# A nanobody against a Paracholeplasma DUF952 protein

The nanobody covers a mixed surface on the DUF952 domain-containing protein from Paracholeplasma. Nonpolar side chains from a helix and a strand form a shared patch, the strand offers backbone for hydrogen bonding, and neighbouring loops supply charges of both signs.

Target sequence: MIIVNMPMALIDEQPLGISLLENNPFIHASTPELFHRVLPKLIDKTDLAIILIDETKLDSVVKYEDKNNNQLFYPHIYGPINRAAIVSIHPFVVKDGQWIPPERIASDFEF

Starting nanobody: QVQLVESGGGSVQAGGSLRLSCAASGSTPGIFAVGWFRQAPGKEREGVAALRWSIGRTYYADSVKGRFTVSLDNAKNTVYLQMNSLKPEDTALYYCAALLEYTPEMLSPEEYNYWGQGTQVTVSA

Predicted structure:
Amino acid sequence: MIIVNMPMALIDEQPLGISLLENNPFIHASTPELFHRVLPKLIDKTDLAIILIDETKLDSVVKYEDKNNNQLFYPHIYGPINRAAIVSIHPFVVKDGQWIPPERIASDFEF
Amino acid sequence: QVQLVESGGGSVQAGGSLRLSCAASGSTPGIFAVGWFRQAPGKEREGVAALRWSIGRTYYADSVKGRFTVSLDNAKNTVYLQMNSLKPEDTALYYCAALLEYTPEMLSPEEYNYWGQGTQVTVSA
Repeated sequence: MIIVNMPMALIDEQPLGISLLENNPFIHASTPELFHRVLPKLIDKTDLAIILIDETKLDSVVKYEDKNNNQLFYPHIYGPINRAAIVSIHPFVVKDGQWIPPERIASDFEF
Repeated sequence: QVQLVESGGGSVQAGGSLRLSCAASGSTPGIFAVGWFRQAPGKEREGVAALRWSIGRTYYADSVKGRFTVSLDNAKNTVYLQMNSLKPEDTALYYCAALLEYTPEMLSPEEYNYWGQGTQVTVSA
């Protein structure tokens, strides 16, 4: 299970994520375990989606890379996201500076 | 939890207009879309119109295109269905429903998570 955030306006792209690849060779993703580390970059953004992906169903190559040289390996998706790999897409909701996980997926982020 | 309350139903002669309201409360920032559905006696519930909450994109059944308009008042968390040029075939119990996640099937009732109790629309010839 890997996590992608993107503007809600982009979720209708076919294939998904093609606009994100215009300026970067891969789509940034995270894991449920690492997601709390990316939250500060997301809290101030509006109209985001949170996308849950089964990486075993991705057509595009996934590489776990430590771009910041801090021993934290994040999944990077080298290509668009095929629809069969998408588990679910939800609004990314922030209330009082805190992410409110969708009820259906909240247990996936508990550690 | 999302709660939905419909209002604005009633009786009207063919050619008339009605505006339905769907007031949403509870966890409304988590709403992906609101849909309007209807069920006539002896028929299955069918999608009429839907609106994506954050981006305002709208969806209509072919039978209502050009006659019905769905809209959102963000300040009131209320979705409206403006029904113009009403026909006797539009007679049904009308429901609003909330969808909490993406679907390619925006007018499919089985995709929707929370439902109002319905408001009756009756169109006489």

All structures and effects on binding described here come from computation, with nothing measured at the bench. Residues are numbered sequentially along each chain, not by an antibody scheme.

In the starting design, P29 of CDR1 rests on target V93, and F32 lies against target M8, I11 and P91. In CDR2, R52 and R57 form salt bridges with target D12, and R52 also contacts target I11. In CDR3, E101 packs against target H90 and pairs with target R104, while Y102 meets target I89 through packing and a hydrogen bond between backbones. Each variant is made from, and compared with, the parent, meaning the best design so far.

## CDR2 and the target helix

The first variant, S54L with R57K, underperforms the parent in silico by a wide margin. In the parent, S54 grazes target M8 and D47, and R57 pairs with target D12. Leucine replaces a small polar group with a larger nonpolar one, while lysine keeps the positive charge. The variant cannot be placed reliably on the target, so its contacts offer no explanation.

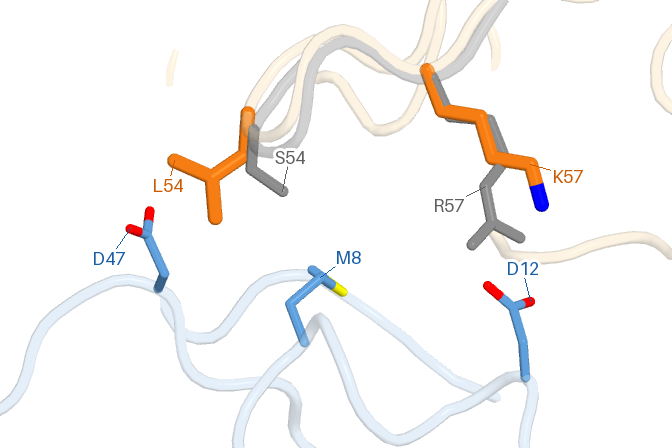
Binder R57K and S54L, overlaid on the parent's pose near target M8, D12 and D47, with old side chains in gray, new ones in orange and target residues in blue. Dashes in these pictures mark polar contacts in a single prediction; the text goes by what most predictions agree on, which may be fewer bonds.

Combining S54Y, I55R and Y102F leaves predicted binding about the same, and the parent is kept. Y54 gains packing against target M8 and P91, while R55 only brushes target M8 and A9. F102 preserves both the packing and the backbone hydrogen bond with target I89, which suggests that the tyrosine hydroxyl is dispensable.

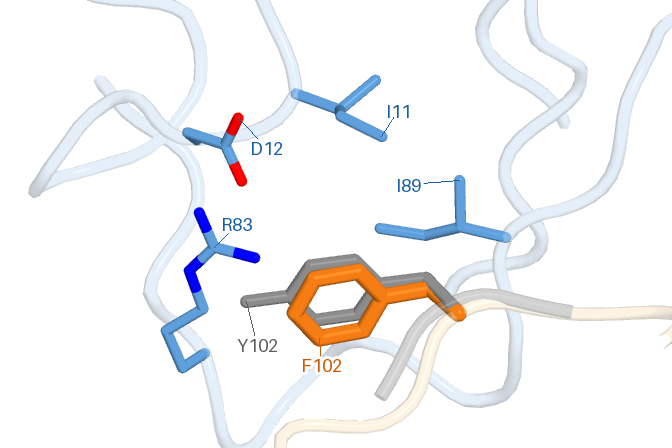
Binder Y102F beside target I11, D12, R83 and I89.

## The central patch and its margins

I31T with Y114F is predicted to weaken binding. Threonine keeps the glancing contact of I31 with target P91, whereas phenylalanine loses the faint contact of Y114 with target E103. Such small changes do not readily explain the result.

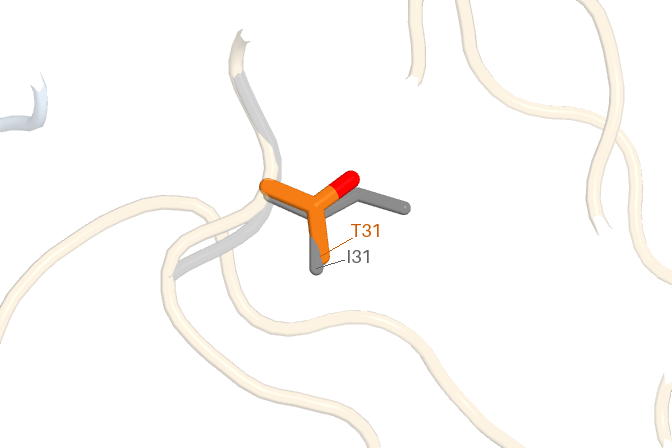
Binder I31T, with no target residue near enough to be drawn.

A variant carrying P29S, S54L and E101P greatly underperforms in silico and has no dependable binding geometry. Proline at 101 removes the carboxylate that paired with target R104 and constrains the backbone next to binder Y102. Serine at 29 gives up the ring that lay on target V93. Either could matter, as could S54L, now present in two poor variants.

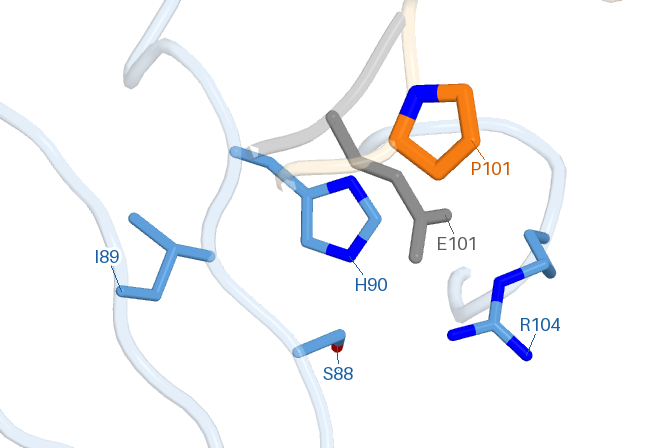
Binder E101P, overlaid on the parent's pose near target S88, I89, H90 and R104.

Together, F32M, R57K and E101G are predicted to weaken binding sharply. A flexible chain replaces the ring that spanned target M8, I11 and P91, and glycine has no side chain to offer target H90 or R104. The modelled complex becomes uncertain, plausibly because two separate contact sites are disturbed at once.

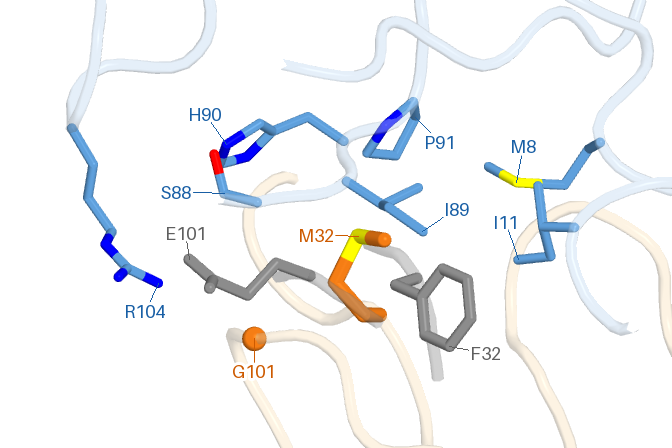
Binder F32M and E101G among target residues including M8, I11, H90, P91 and R104.

The combination of I31M, R52Q and Y114E also falls far below the parent in silico, with no trustworthy placement. Binder I31 and Y114 have only marginal contacts in the parent, but R52 lies along target I11 and pairs with target D12. Neutral glutamine cannot form that salt bridge, which makes it the likeliest cause, though it is not tested alone.

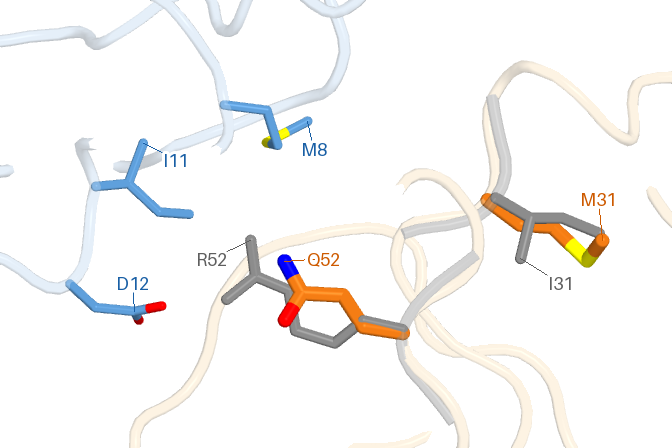
Binder R52Q and I31M, overlaid on the parent's pose near target M8, I11 and D12.

## CDR1 and the end of the target strand

P29D with R57K is predicted to strengthen binding, and this variant becomes the parent. Aspartate packs against target V93 as proline did, and lysine maintains the salt bridge to target D12. The contacts therefore do not explain the gain. An acid at 29 may suit the nearby target K95, but no salt bridge to it is seen, and neither mutation can take sole credit.

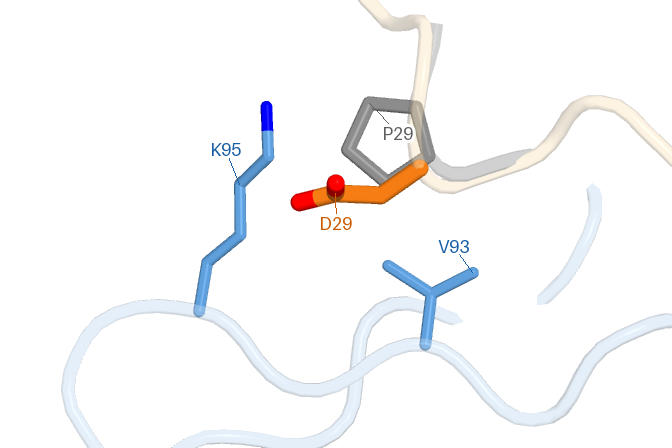
Binder P29D beside target V93 and K95.

On this new parent, D29L, S54R and L100I bring a large predicted loss of binding. Leucine removes the acid beside target V93, and arginine puts a long cation where serine skimmed target M8 and D47. Isoleucine moves a branch closer to the backbone at 100, which lightly touched target H90 and P91. With no reliable model of the complex, these effects cannot be separated.

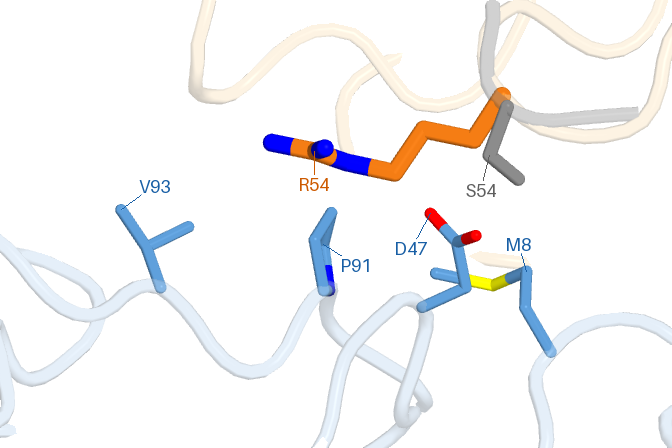
Binder S54R beside target M8, D47, P91 and V93.

The variant with G30V, F32R and L100H underperforms severely in silico, and its position on the target is unresolved. Arginine brings a charge to the nonpolar site that F32 occupied among target M8, I11 and P91, where shedding water would probably be costly. Valine may also crowd the loop where G30 passed close to target P91 and V93, and histidine makes position 100 more polar.

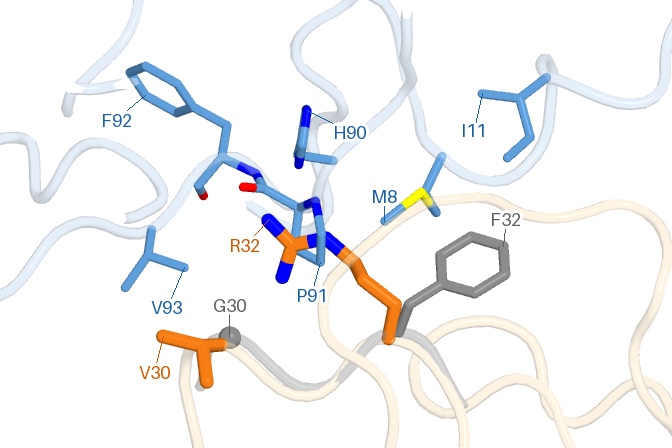
Binder F32R and G30V, overlaid on the parent's pose near target residues including M8, I11, P91 and V93.

## The salt bridges and their aromatic neighbours

K57R with E101R is predicted to weaken binding greatly, leaving no convincing complex. The first mutation merely restores the arginine that paired with target D12 in the starting design. Suspicion thus falls on the second, which turns the acidic partner of target R104 into a like charge.

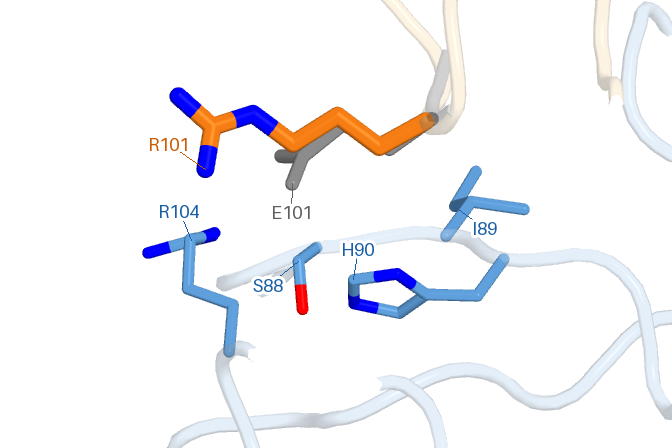
Binder E101R, overlaid on the parent's pose near target S88, I89, H90 and R104.

Pairing R52G with Y102F gives a variant that heavily underperforms in silico and has no well-defined orientation. Phenylalanine at 102 kept its contacts with target I89 in an earlier variant. The more probable cause is glycine at 52, which has no side chain to pack on target I11 or pair with target D12.

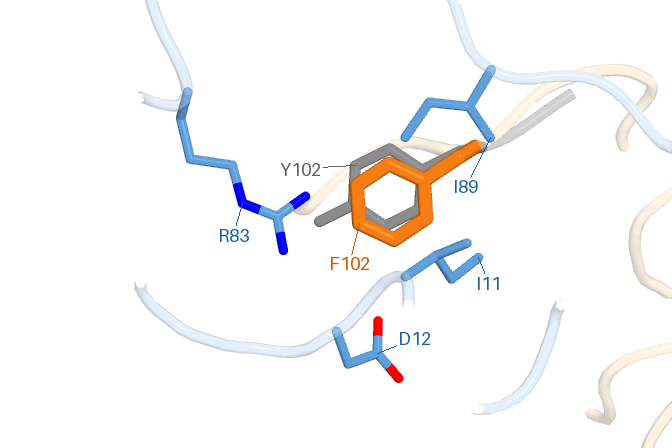
Binder Y102F with target I11, D12, R83 and I89.

Predicted binding drops steeply with I31T and F32W, and the new contacts cannot be assigned. Tryptophan is still aromatic, but its larger ring system may not fit where phenylalanine met target M8, I11 and P91. Since I31T also appeared in an earlier underperforming variant, it may share the blame.

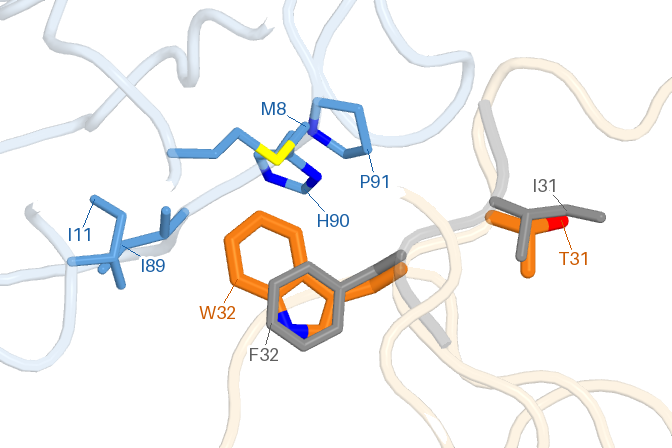
Binder F32W and I31T beside target M8, I11, I89, H90 and P91.

K57Y, L100I and Y102D together are predicted to weaken binding markedly, and no secure pose emerges. Tyrosine at 57 removes a positive charge from beside target D12, while aspartate at 102 replaces the ring on target I89 with a small acid. Both are plausible liabilities, and the subtler change at 100 may add to them.

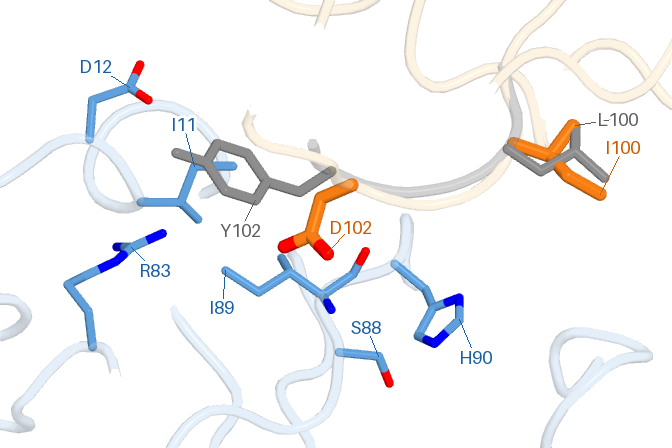
Binder Y102D and L100I, overlaid on the parent's pose near target residues including I11, D12, I89 and H90.

With F32Y, R52N and K57Y, the nanobody underperforms by a large margin in silico. Both cations that paired with target D12 are gone, and the ring at 32 brings a hydroxyl to a nonpolar patch. Losing the salt bridges could be enough to account for the uncertain complex, so the variant says little about tyrosine at 32 itself.

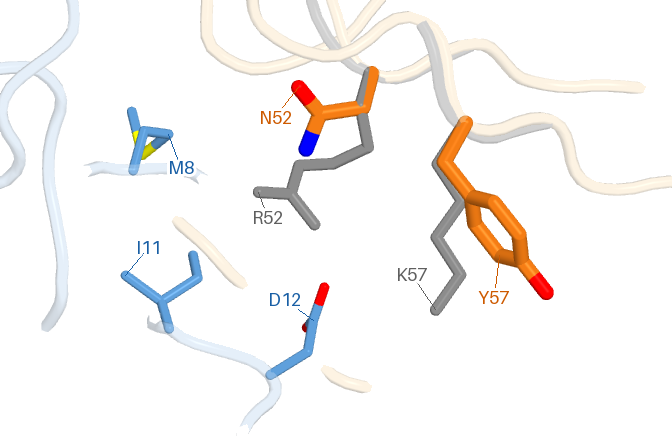
Binder K57Y and R52N, overlaid on the parent's pose near target M8, I11 and D12.

## Along the strand and the adjoining loop

G30T with Y102E is predicted to weaken binding drastically, with no clear binding mode. Glutamate could in principle keep the backbone hydrogen bond to target I89, but it lacks the broad face that tyrosine laid against that residue. Threonine at 30 may also restrict a CDR1 conformation that glycine allows near target P91 and V93.

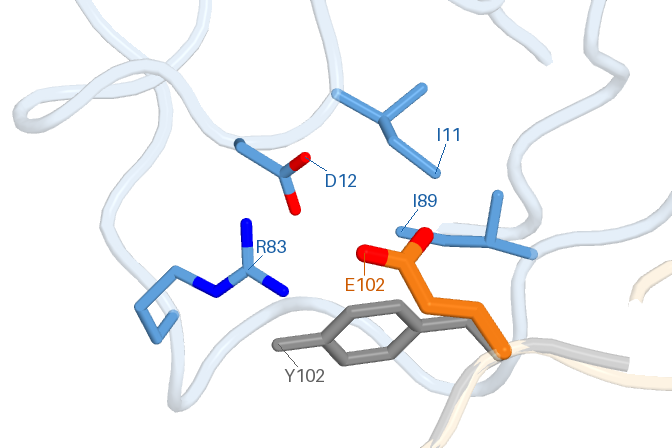
Binder Y102E, overlaid on the parent's pose near target I11, D12, R83 and I89.

The pair F32L and Y102R likewise underperforms badly in silico and cannot be positioned with confidence. Leucine remains nonpolar but presents a different shape to target M8, I11 and P91, and arginine puts a charge beside target I89. Charges of either sign at 102 have now accompanied large losses, though always alongside other mutations.

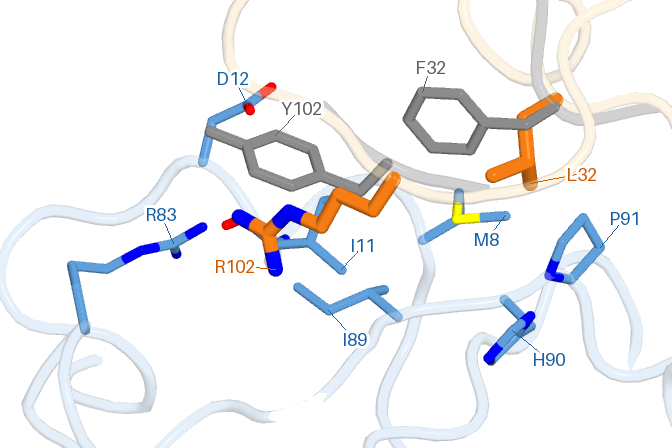
Binder Y102R and F32L, overlaid on the parent's pose near target residues including M8, I11, I89 and P91.

The variant with S27Y, D29E and Y114T outperforms the parent in silico, and all three mutations are carried forward. S27 had no lasting contact, whereas Y27 packs against target V93 and I100. E29 keeps both the negative charge and the contact with target V93, and T114 gives up a faint contact with target E103. The added nonpolar packing at 27 is the most evident explanation, although it is not isolated.

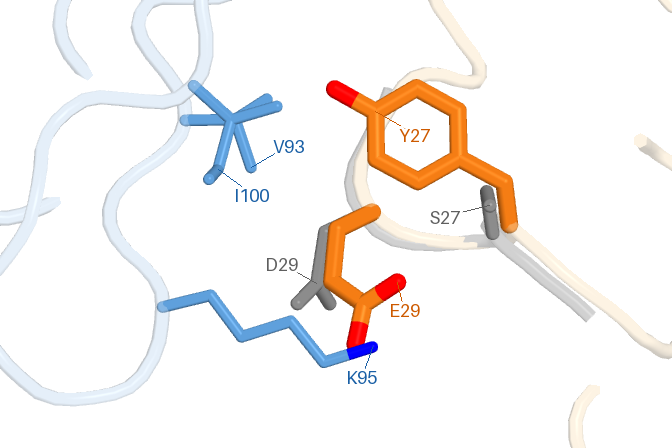
Binder D29E and S27Y beside target V93, K95 and I100.

Adding S54K and Y102T to this parent is predicted to weaken binding substantially, and the complex is again poorly defined. In the parent, Y102 lies against both target I11 and I89, a span that threonine is probably too small to cover. Lysine at 54, where serine only grazed target M8 and D47, may contribute as well.

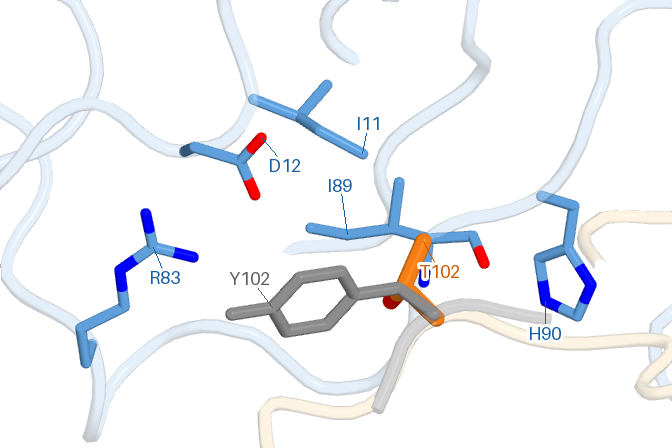
Binder Y102T, overlaid on the parent's pose near target I11, D12, R83, I89 and H90.

## The interface as a whole

The best design carries S27Y, P29E, R57K and Y114T relative to the starting nanobody. It outperforms that design in silico, and its interface is modelled with confidence.

Final sequence: QVQLVESGGGSVQAGGSLRLSCAASGYTEGIFAVGWFRQAPGKEREGVAALRWSIGKTYYADSVKGRFTVSLDNAKNTVYLQMNSLKPEDTALYYCAALLEYTPEMLSPEEYNTWGQGTQVTVSA

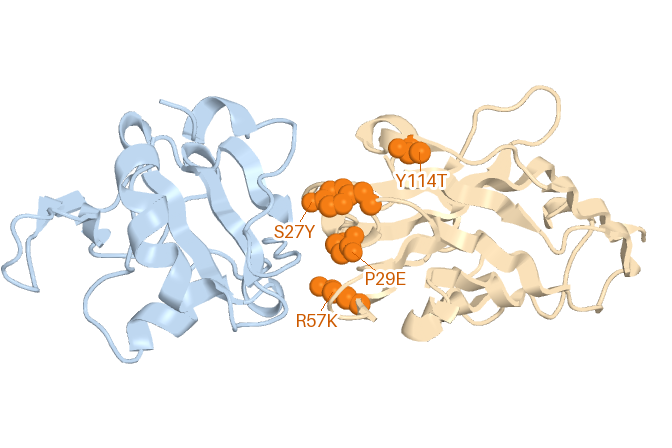
The final complex, with the target in pale blue, the binder in pale orange and the side chains that differ from the start as orange spheres.

The predictions favor a binder with two aromatic residues on the central patch. Phenylalanine at 32 covers target M8, I11 and P91. Tyrosine at 102, for which phenylalanine appears able to substitute, lies on target I11 and I89 while its backbone bonds to the strand. Around these, the favored charges complement the target: arginine at 52 and lysine or arginine at 57 for target D12, and glutamate at 101 for target R104, with packing on target H90. In the final model, binder R52 also hydrogen-bonds to the backbone of target M8, and binder I55 rests on target M8 and A9.

Both predicted gains include changes in CDR1, where the favored combination is an acid at 29 beside target V93 and a tyrosine at 27 that reaches target V93 and I100. The predictions argue against removing or reversing the paired charges, replacing F32, or putting a small or charged residue at 102. Mutations at binder positions 30, 31 and 100 appear only in underperforming variants, and no variant with a larger residue at 54 improves on its parent. Because every variant combines mutations, these preferences remain inferences about the individual positions.